The surface covered by this nanobody centred on one helix of its target, a YraN family protein from Rhodanobacteraceae, and extended over neighbouring strands and loops. All structures and binding effects described here were predicted by computation, not measured.

Target sequence: MRAAGALFEQRACAELQRAGLKLLDRNYTTRYGEIDLVMLDRDTVAFVEVRHRLTNSHGHAATTVTASKQRKLVQTAELWLATHPYYGNHPCRFDVVSYDGPVDRAEMAWWKQAFDAM

Starting nanobody, numbered sequentially along the chain: QVQLVESGGGLAKPGGSLRLSCVATGTIINVFSSGWYRQAPGKDRELVAEIYVLNTTKYADSVKGRFTISRDDAKNAVYLQMSDLKSEDTAVYYCNIQTVLRIGSGFDFTDYWGQGTRVTVSS

This is the structural model for those sequences.
Amino acid sequence: MRAAGALFEQRACAELQRAGLKLLDRNYTTRYGEIDLVMLDRDTVAFVEVRHRLTNSHGHAATTVTASKQRKLVQTAELWLATHPYYGNHPCRFDVVSYDGPVDRAEMAWWKQAFDAM
Amino acid sequence: QVQLVESGGGLAKPGGSLRLSCVATGTIINVFSSGWYRQAPGKDRELVAEIYVLNTTKYADSVKGRFTISRDDAKNAVYLQMSDLKSEDTAVYYCNIQTVLRIGSGFDFTDYWGQGTRVTVSS
């Protein structure tokens, strides 16, 4: 049995692949944090955070990644890039894929470059 | 063998500026961070500035706003622009490059150090 988070990560991966992106890595876990998906969009490496909200949250928080989470994602991405030097000179970005609603009918949104590394 | 060659140190007056350079010879791959540390007489070596793969930076509180780290990947170089120098900045400055390799489920970090370049700030 798959956890609901893993289900949405699989859905996001499939949707991104239909959009033409290639999967480079998934569930990349370090002591700094975890990246749900690493995708290649043409020449750009996209680090993807997948989020699910069962009900509407205050103020569009479904697409907002906290500063603390952003920092962890950036640190984890820096480690991924350092250990995958082929992609070291590729542009990169941070995306969020959000799903809002019940598992069986959640609405997907894909936010390209949802935040910057700084 | 990889060697880090620092330059740009010397004597400065308070309020002055210096630019430190560090050039890596040989091939370095898997670079995670590059940075500058310093050690004043009788004190421990301390981080001054660090720049990571995505150009995020970290500065010691004592230099924030006065020093700027940058890098030039084409030249295998990292730089420290020091402005508004103070006597407290007197130290030997060391270039550091940290590389990383994945080992099983973990990571192995390796530090490379330069020999140091002396900065003296005095009236």

Initially, binder Phe32 in CDR1 lay against target helix residues Glu78, Leu79 and Ala82. CDR2 gathered around target Glu78, while Val100 and Phe107 of CDR3 covered target Leu79 and Thr83. Each design made replacements in the incumbent, the best binder so far.

## Design 1: CDR1 and CDR3

With p.Phe32Ser/p.Arg102Leu, the modelled interface deteriorated sharply. Binder Phe32 had rested on the helix, whereas Arg102 had only grazed target Tyr28 and Thr83. Small, polar serine may have left the helix poorly covered, but no reliable pose emerged to show this.

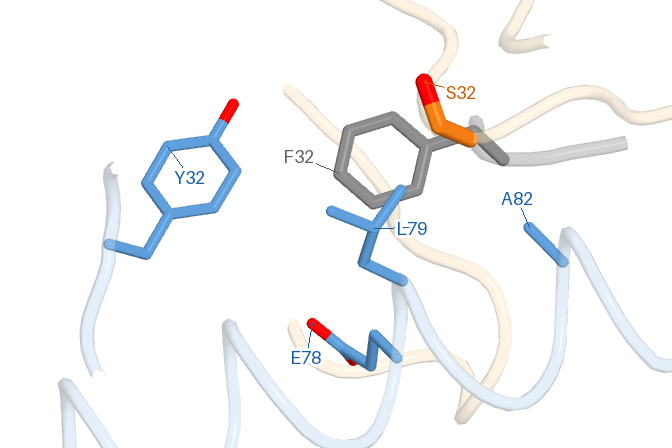
The site of p.Phe32Ser, with the old side chain gray, the new one orange, and target Tyr32, Glu78, Leu79 and Ala82 blue. Throughout, dashed lines are the polar contacts of just the one model drawn; the discussion ignores those that don't recur across predictions.

## Design 2: CDR1 and CDR2

The pair p.Val31Ile/p.Tyr52Phe came out level in the prediction and was not kept. Binder residue 31 still brushed target Ala82, and the ring at 52 still lay against target Glu78, suggesting that the tyrosine hydroxyl contributed little.

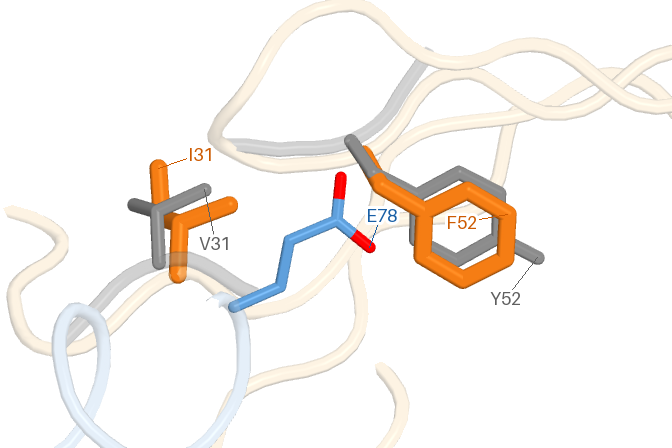
The replacements p.Val31Ile/p.Tyr52Phe with target Glu78.

## Design 3: CDR1 and CDR2

A far weaker binder was expected from p.Asn30Ser/p.Leu54Lys, which could not be placed with confidence. Binder Asn30 had been peripheral, but Leu54 had nestled among target Glu78, Leu81, Cys92, Phe94 and Ala117, its backbone hydrogen-bonded to Glu78. This largely nonpolar pocket probably suited a charge poorly.

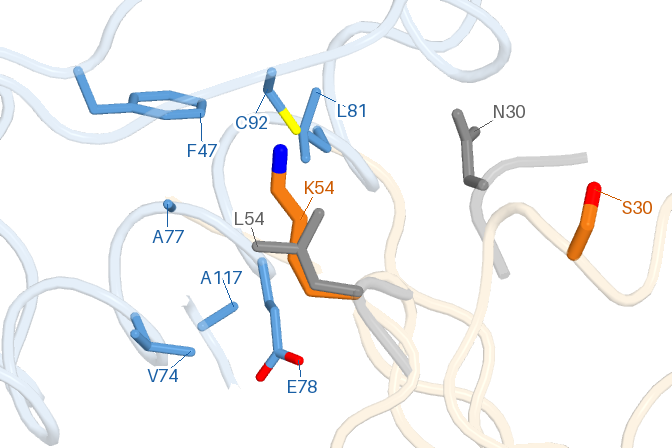
The replacements p.Asn30Ser/p.Leu54Lys, laid onto the incumbent's pose, with target Glu78, Leu81, Cys92 and Ala117.

## Design 4: CDR1 and CDR2

The combination p.Val31Ile/p.Leu54Phe came out far behind in the prediction, without a dependable pose. Since Ile31 had been tolerated earlier, Phe54 was the likelier cause: although nonpolar, its rigid ring may have been too bulky for leucine's pocket.

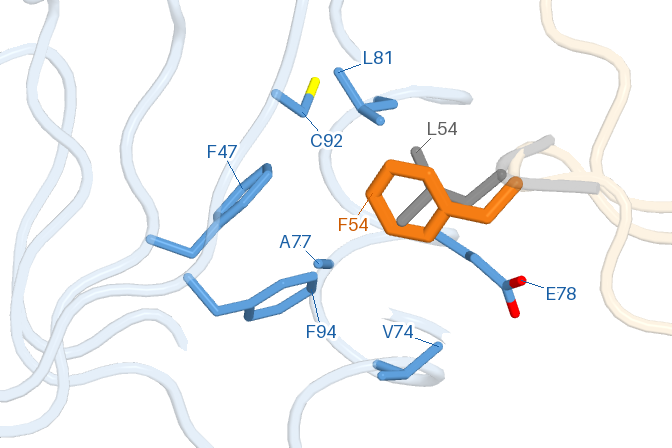
The site of p.Leu54Phe among target Glu78, Leu81, Cys92 and Phe94.

## Design 5: CDR2 and CDR3

The modelled interface deteriorated severely with p.Leu54Asp/p.Arg102Ile, leaving the binder's placement uncertain. Aspartate would have brought a negative charge into the nonpolar pocket beside target Glu78, a plausible penalty, though the peripheral replacement at 102 could also have contributed.

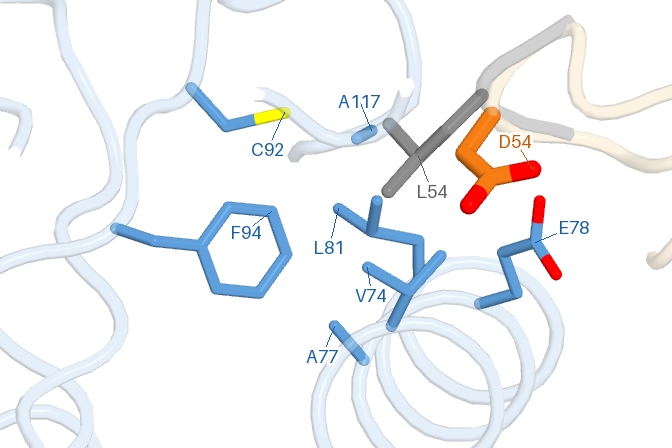
The replacement p.Leu54Asp, laid onto the incumbent's pose, with target Glu78, Leu81, Cys92 and Phe94.

## Design 6: CDR1 and CDR3

The nanobody carrying p.Phe32Val/p.Phe109Asp was expected to be a much weaker binder and had no trustworthy pose. Valine may have been too short to cover the helix. Aspartate meanwhile put a charge where binder Phe109 had lightly touched target Arg31, Tyr32 and Leu79.

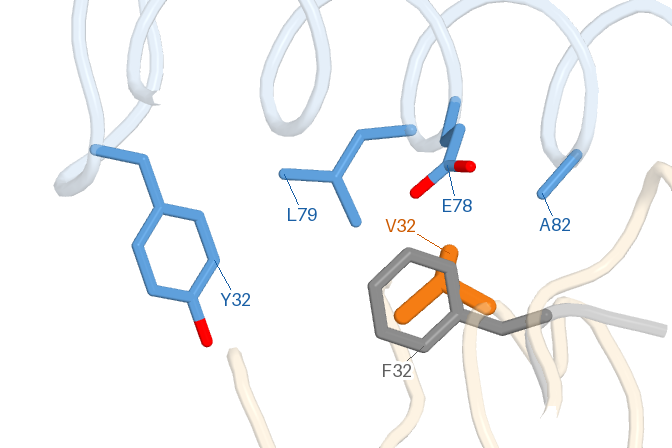
The site of p.Phe32Val with target Tyr32, Glu78, Leu79 and Ala82.

## Design 7: CDR1 and CDR3

In the prediction, p.Phe32Gly/p.Phe107Glu came out far behind, its binding geometry unresolved. Both binder rings had contacted target Leu79, and Phe107 had also met target Thr30 and Thr83. Removing one side chain and charging the other probably stripped away too much nonpolar contact.

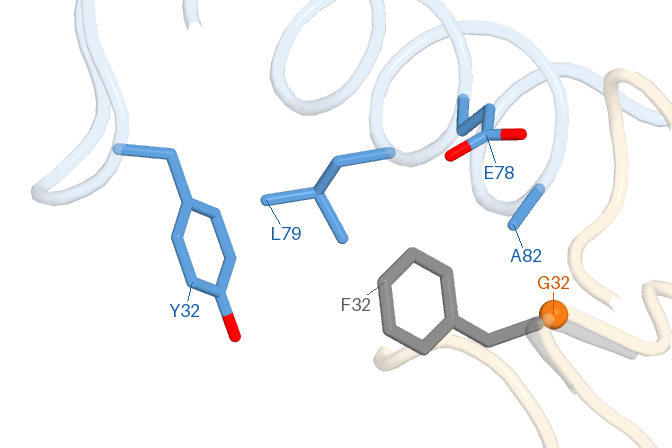
The replacement p.Phe32Gly, laid onto the incumbent's pose, with target Glu78, Leu79 and Ala82.

## Design 8: CDR2

With p.Asn55Ala/p.Thr56Arg, the modelled interface improved, and this design became the incumbent. Binder Thr56 had hydrogen-bonded to target Glu78 and touched Ala117; Arg56 instead formed a salt bridge with Glu78. Binder Ala55 gave up faint contacts with target Glu78 and Met118. Charge pairing was a plausible explanation, although the replacements were not tested separately.

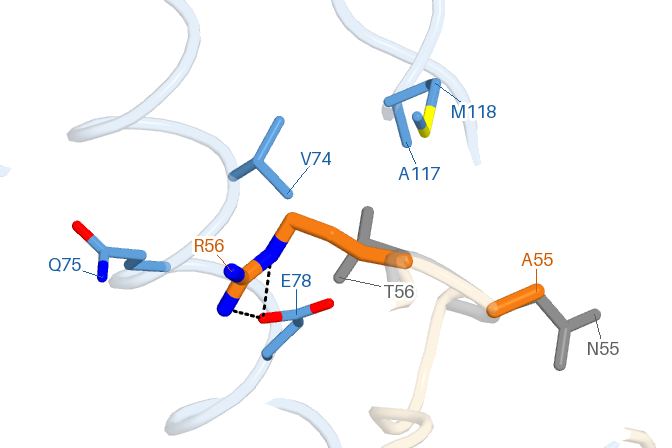
The replacements p.Asn55Ala/p.Thr56Arg with target Glu78, Ala117 and Met118.

## Design 9: CDR3

Adding p.Gln98Arg/p.Arg102Gln gave what was expected to be a stronger binder, and both were carried forward. Neither side chain at binder position 98 held a steady target contact. Where Arg102 had skimmed target Tyr28, Thr29 and Thr83, the shorter, neutral glutamine settled against Thr83, and binder Asn30 gained contact with target Pro85. A closer fit at this edge may have helped.

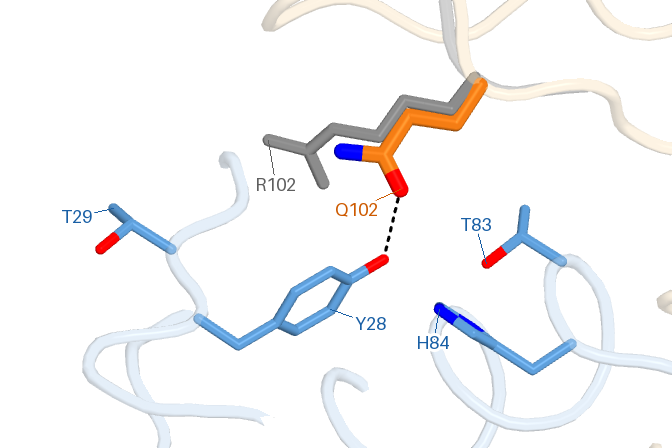
The site of p.Arg102Gln with target Tyr28, Thr29, Thr83 and His84.

## Design 10: CDR2 and CDR3

The pair p.Leu54Arg/p.Phe107Tyr came out far behind in the prediction. Binder Arg54 kept target Leu81 but left the other pocket residues, reaching target Met118 and hydrogen-bonding to the backbone of Gly88 and His90. Binder Tyr107 traded target Thr83 for contact and a hydrogen bond with target Arg31. Binder Asn30 and Val53 also lost contacts. The new polar bonds apparently could not compensate.

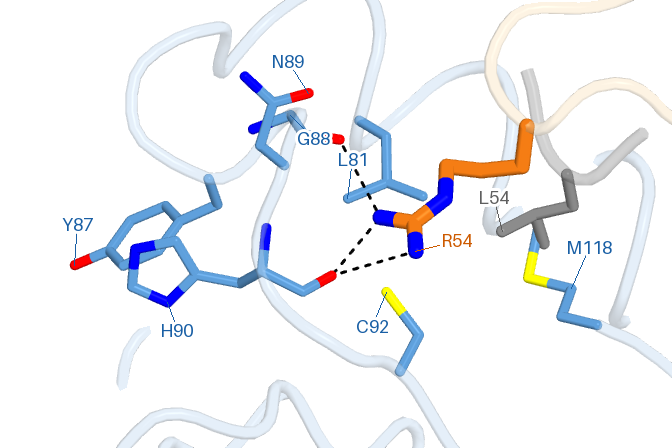
The site of p.Leu54Arg with target Leu81, Gly88, His90 and Met118.

## Design 11: CDR2 and CDR3

After p.Arg56Lys/p.Val100Leu, the modelled interface deteriorated greatly, and no credible pose remained to explain why. Lysine kept the charge but may have paired less well with target Glu78. Leucine may have crowded target Leu79, Ala82 and Thr83, where binder Val100 had fitted.

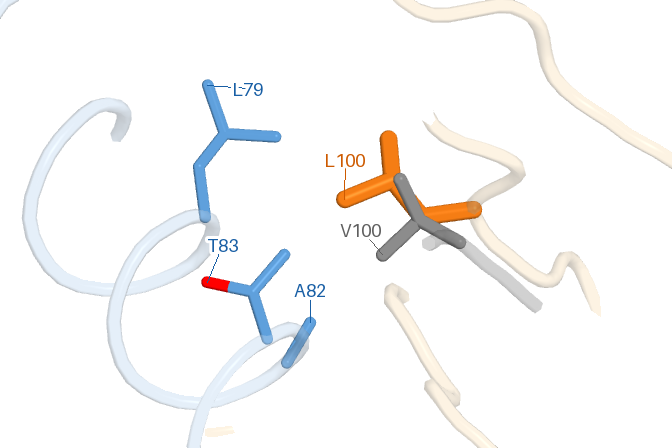
The site of p.Val100Leu with target Leu79, Ala82 and Thr83.

## Design 12: CDR2

The replacements p.Val53Thr/p.Leu54Val were expected to yield a far weaker binder. Binder Thr53 gained a hydrogen bond to the backbone of target Glu78, but the shorter Val54 no longer reached target Leu81 or Phe94. Despite some new contacts elsewhere, binder Val100 lost target Leu79 and Thr83, suggesting that the nanobody had shifted.

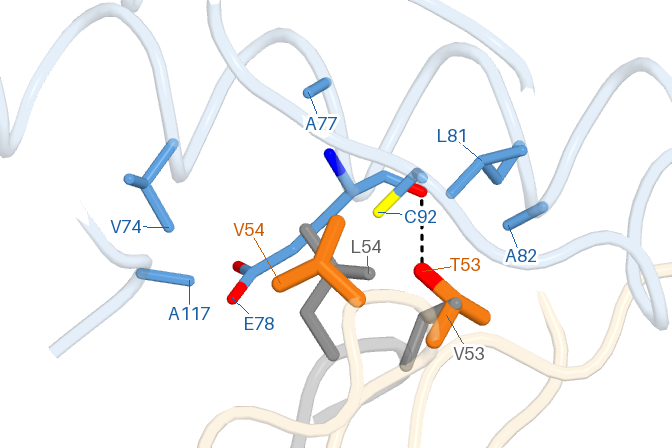
The replacements p.Val53Thr/p.Leu54Val with target Ala77, Glu78, Leu81 and Cys92.

## Design 13: CDR1 and CDR2

With p.Val31Ile/p.Arg56Ser, the design came out behind in the prediction. Binder residue 31 remained marginal, while Ser56 offered target Glu78 a hydrogen bond in place of the salt bridge. Given the earlier tolerance of Ile31, the lost charge pair was the probable cause.

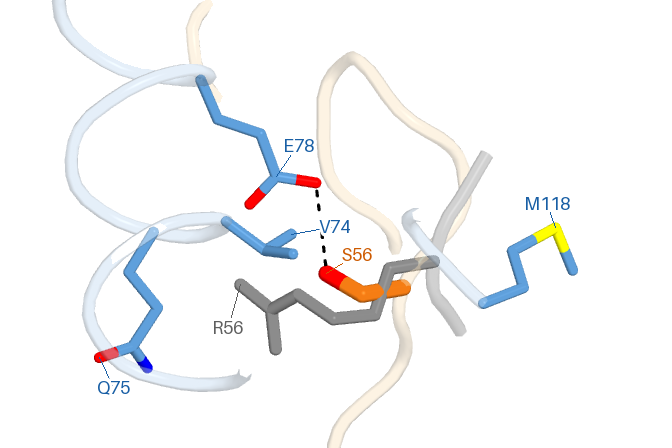
The site of p.Arg56Ser with target Val74, Gln75, Glu78 and Met118.

## Design 14: CDR1

The modelled interface deteriorated steeply with p.Val31Arg/p.Phe32Lys. Binder Arg31, like valine, scarcely reached target Ala82. Lys32 also merely brushed that residue and lost target Glu78 and Leu79, consistent with a preference for nonpolar cover over this part of the helix.

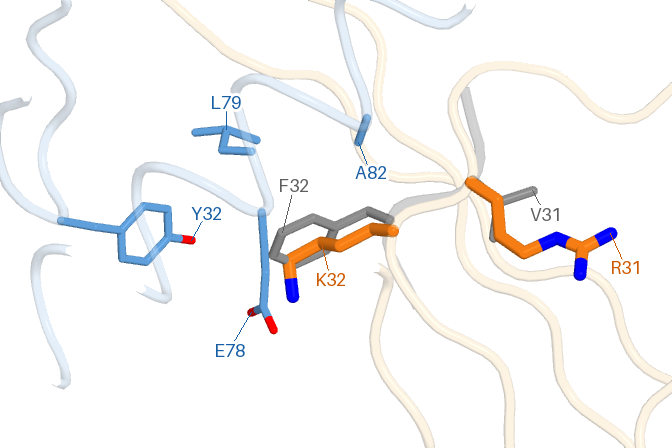
The replacements p.Val31Arg/p.Phe32Lys with target Glu78, Leu79 and Ala82.

## Design 15: CDR1 and CDR3

The pair p.Phe32Leu/p.Phe107Leu came out ahead in the prediction and gave a new incumbent. Binder Leu32 preserved the contacts with target Glu78, Leu79 and Ala82, so a ring appeared unnecessary. Leu107 kept target Thr30 and Leu79 and exchanged Thr83 for target Tyr32, against which binder Phe109 now also settled. Smaller nonpolar side chains may have seated the loops better, although binder Asn30 lost target Pro85 and binder Val53 lost target Leu81.

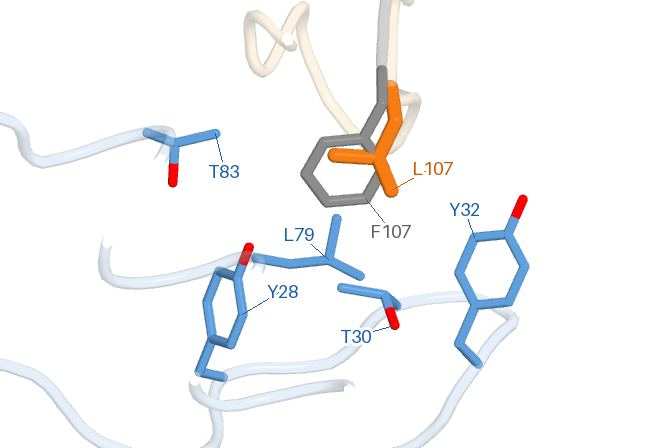
The site of p.Phe107Leu with target Thr30, Tyr32, Leu79 and Thr83.

## Design 16: CDR2 and CDR3

A much weaker binder was expected from p.Val53Tyr/p.Leu107Pro. Binder Tyr53 extended beyond target Glu78 to Leu81 and Ala82, and binder Leu54 regained its backbone hydrogen bond to Glu78. However, Pro107 made no lasting contact, and binder Asn30 lost a hydrogen bond to the backbone of target Ala82. Proline's short reach and constrained backbone may have unseated CDR3.

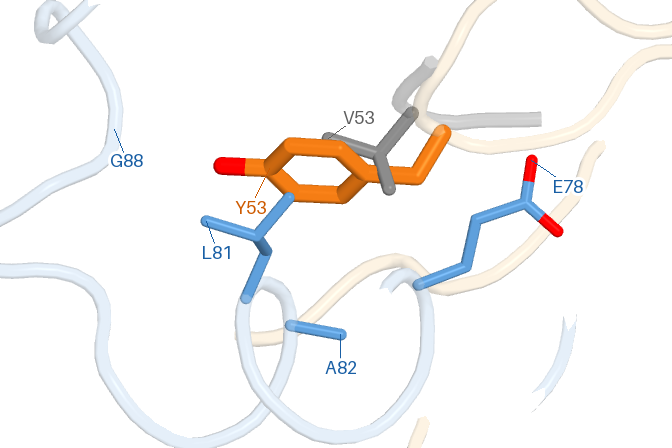
The site of p.Val53Tyr with target Glu78, Leu81, Ala82 and Gly88.

## Design 17: CDR1 and CDR2

Repeated on the current incumbent, p.Val31Ile/p.Tyr52Phe left the modelled interface essentially unchanged and was not retained. Binder Ile31 again grazed target Ala82, and Phe52 preserved the contact with target Glu78.

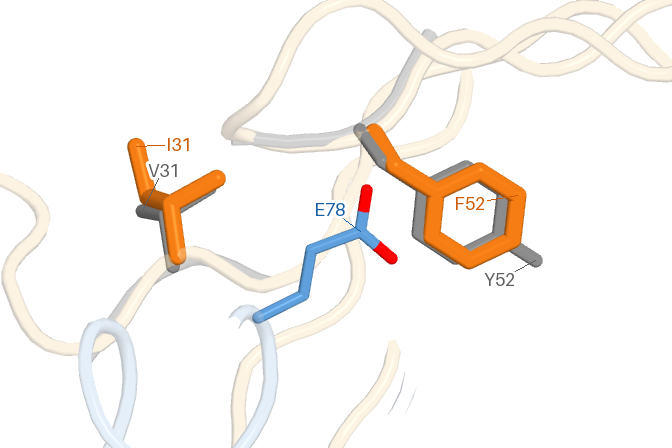
The replacements p.Val31Ile/p.Tyr52Phe shown with target Glu78.

## The resulting interface

Design 15 was the best overall and came out far ahead of the starting nanobody in the prediction, with a confidently modelled interface. It carried p.Phe32Leu/p.Asn55Ala/p.Thr56Arg/p.Gln98Arg/p.Arg102Gln/p.Phe107Leu.

Final sequence: QVQLVESGGGLAKPGGSLRLSCVATGTIINVLSSGWYRQAPGKDRELVAEIYVLARTKYADSVKGRFTISRDDAKNAVYLQMSDLKSEDTAVYYCNIRTVLQIGSGLDFTDYWGQGTRVTVSS

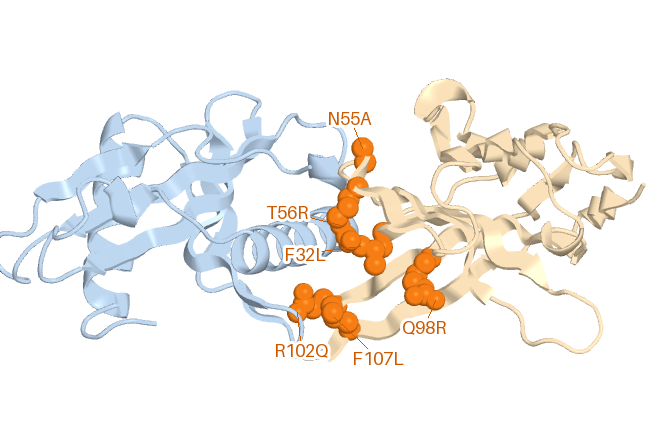
The final complex, with the target pale blue, the binder pale orange, and side chains that differ from the start as orange spheres.

The predictions favored nonpolar cover around target Leu79, supplied by binder Leu32, Val100, Leu107 and Phe109, together with leucine at binder position 54 in the pocket of target Leu81, Cys92 and Phe94. They favored arginine at 56 as a partner for target Glu78. At the rim, the preferred design had neutral polar residues, with binder Gln102 hydrogen-bonded to target Tyr28 and binder Asn30 to the backbone of target Ala82. Binder positions 31 and 52 tolerated conservative replacements.

Because replacements came in pairs, individual penalties remained inferences. With that caution, the predictions favored avoiding small or charged side chains at binder position 32, charged, shorter or aromatic ones at 54, serine at 56, lysine at 56 combined with leucine at 100, and glutamate or proline at 107.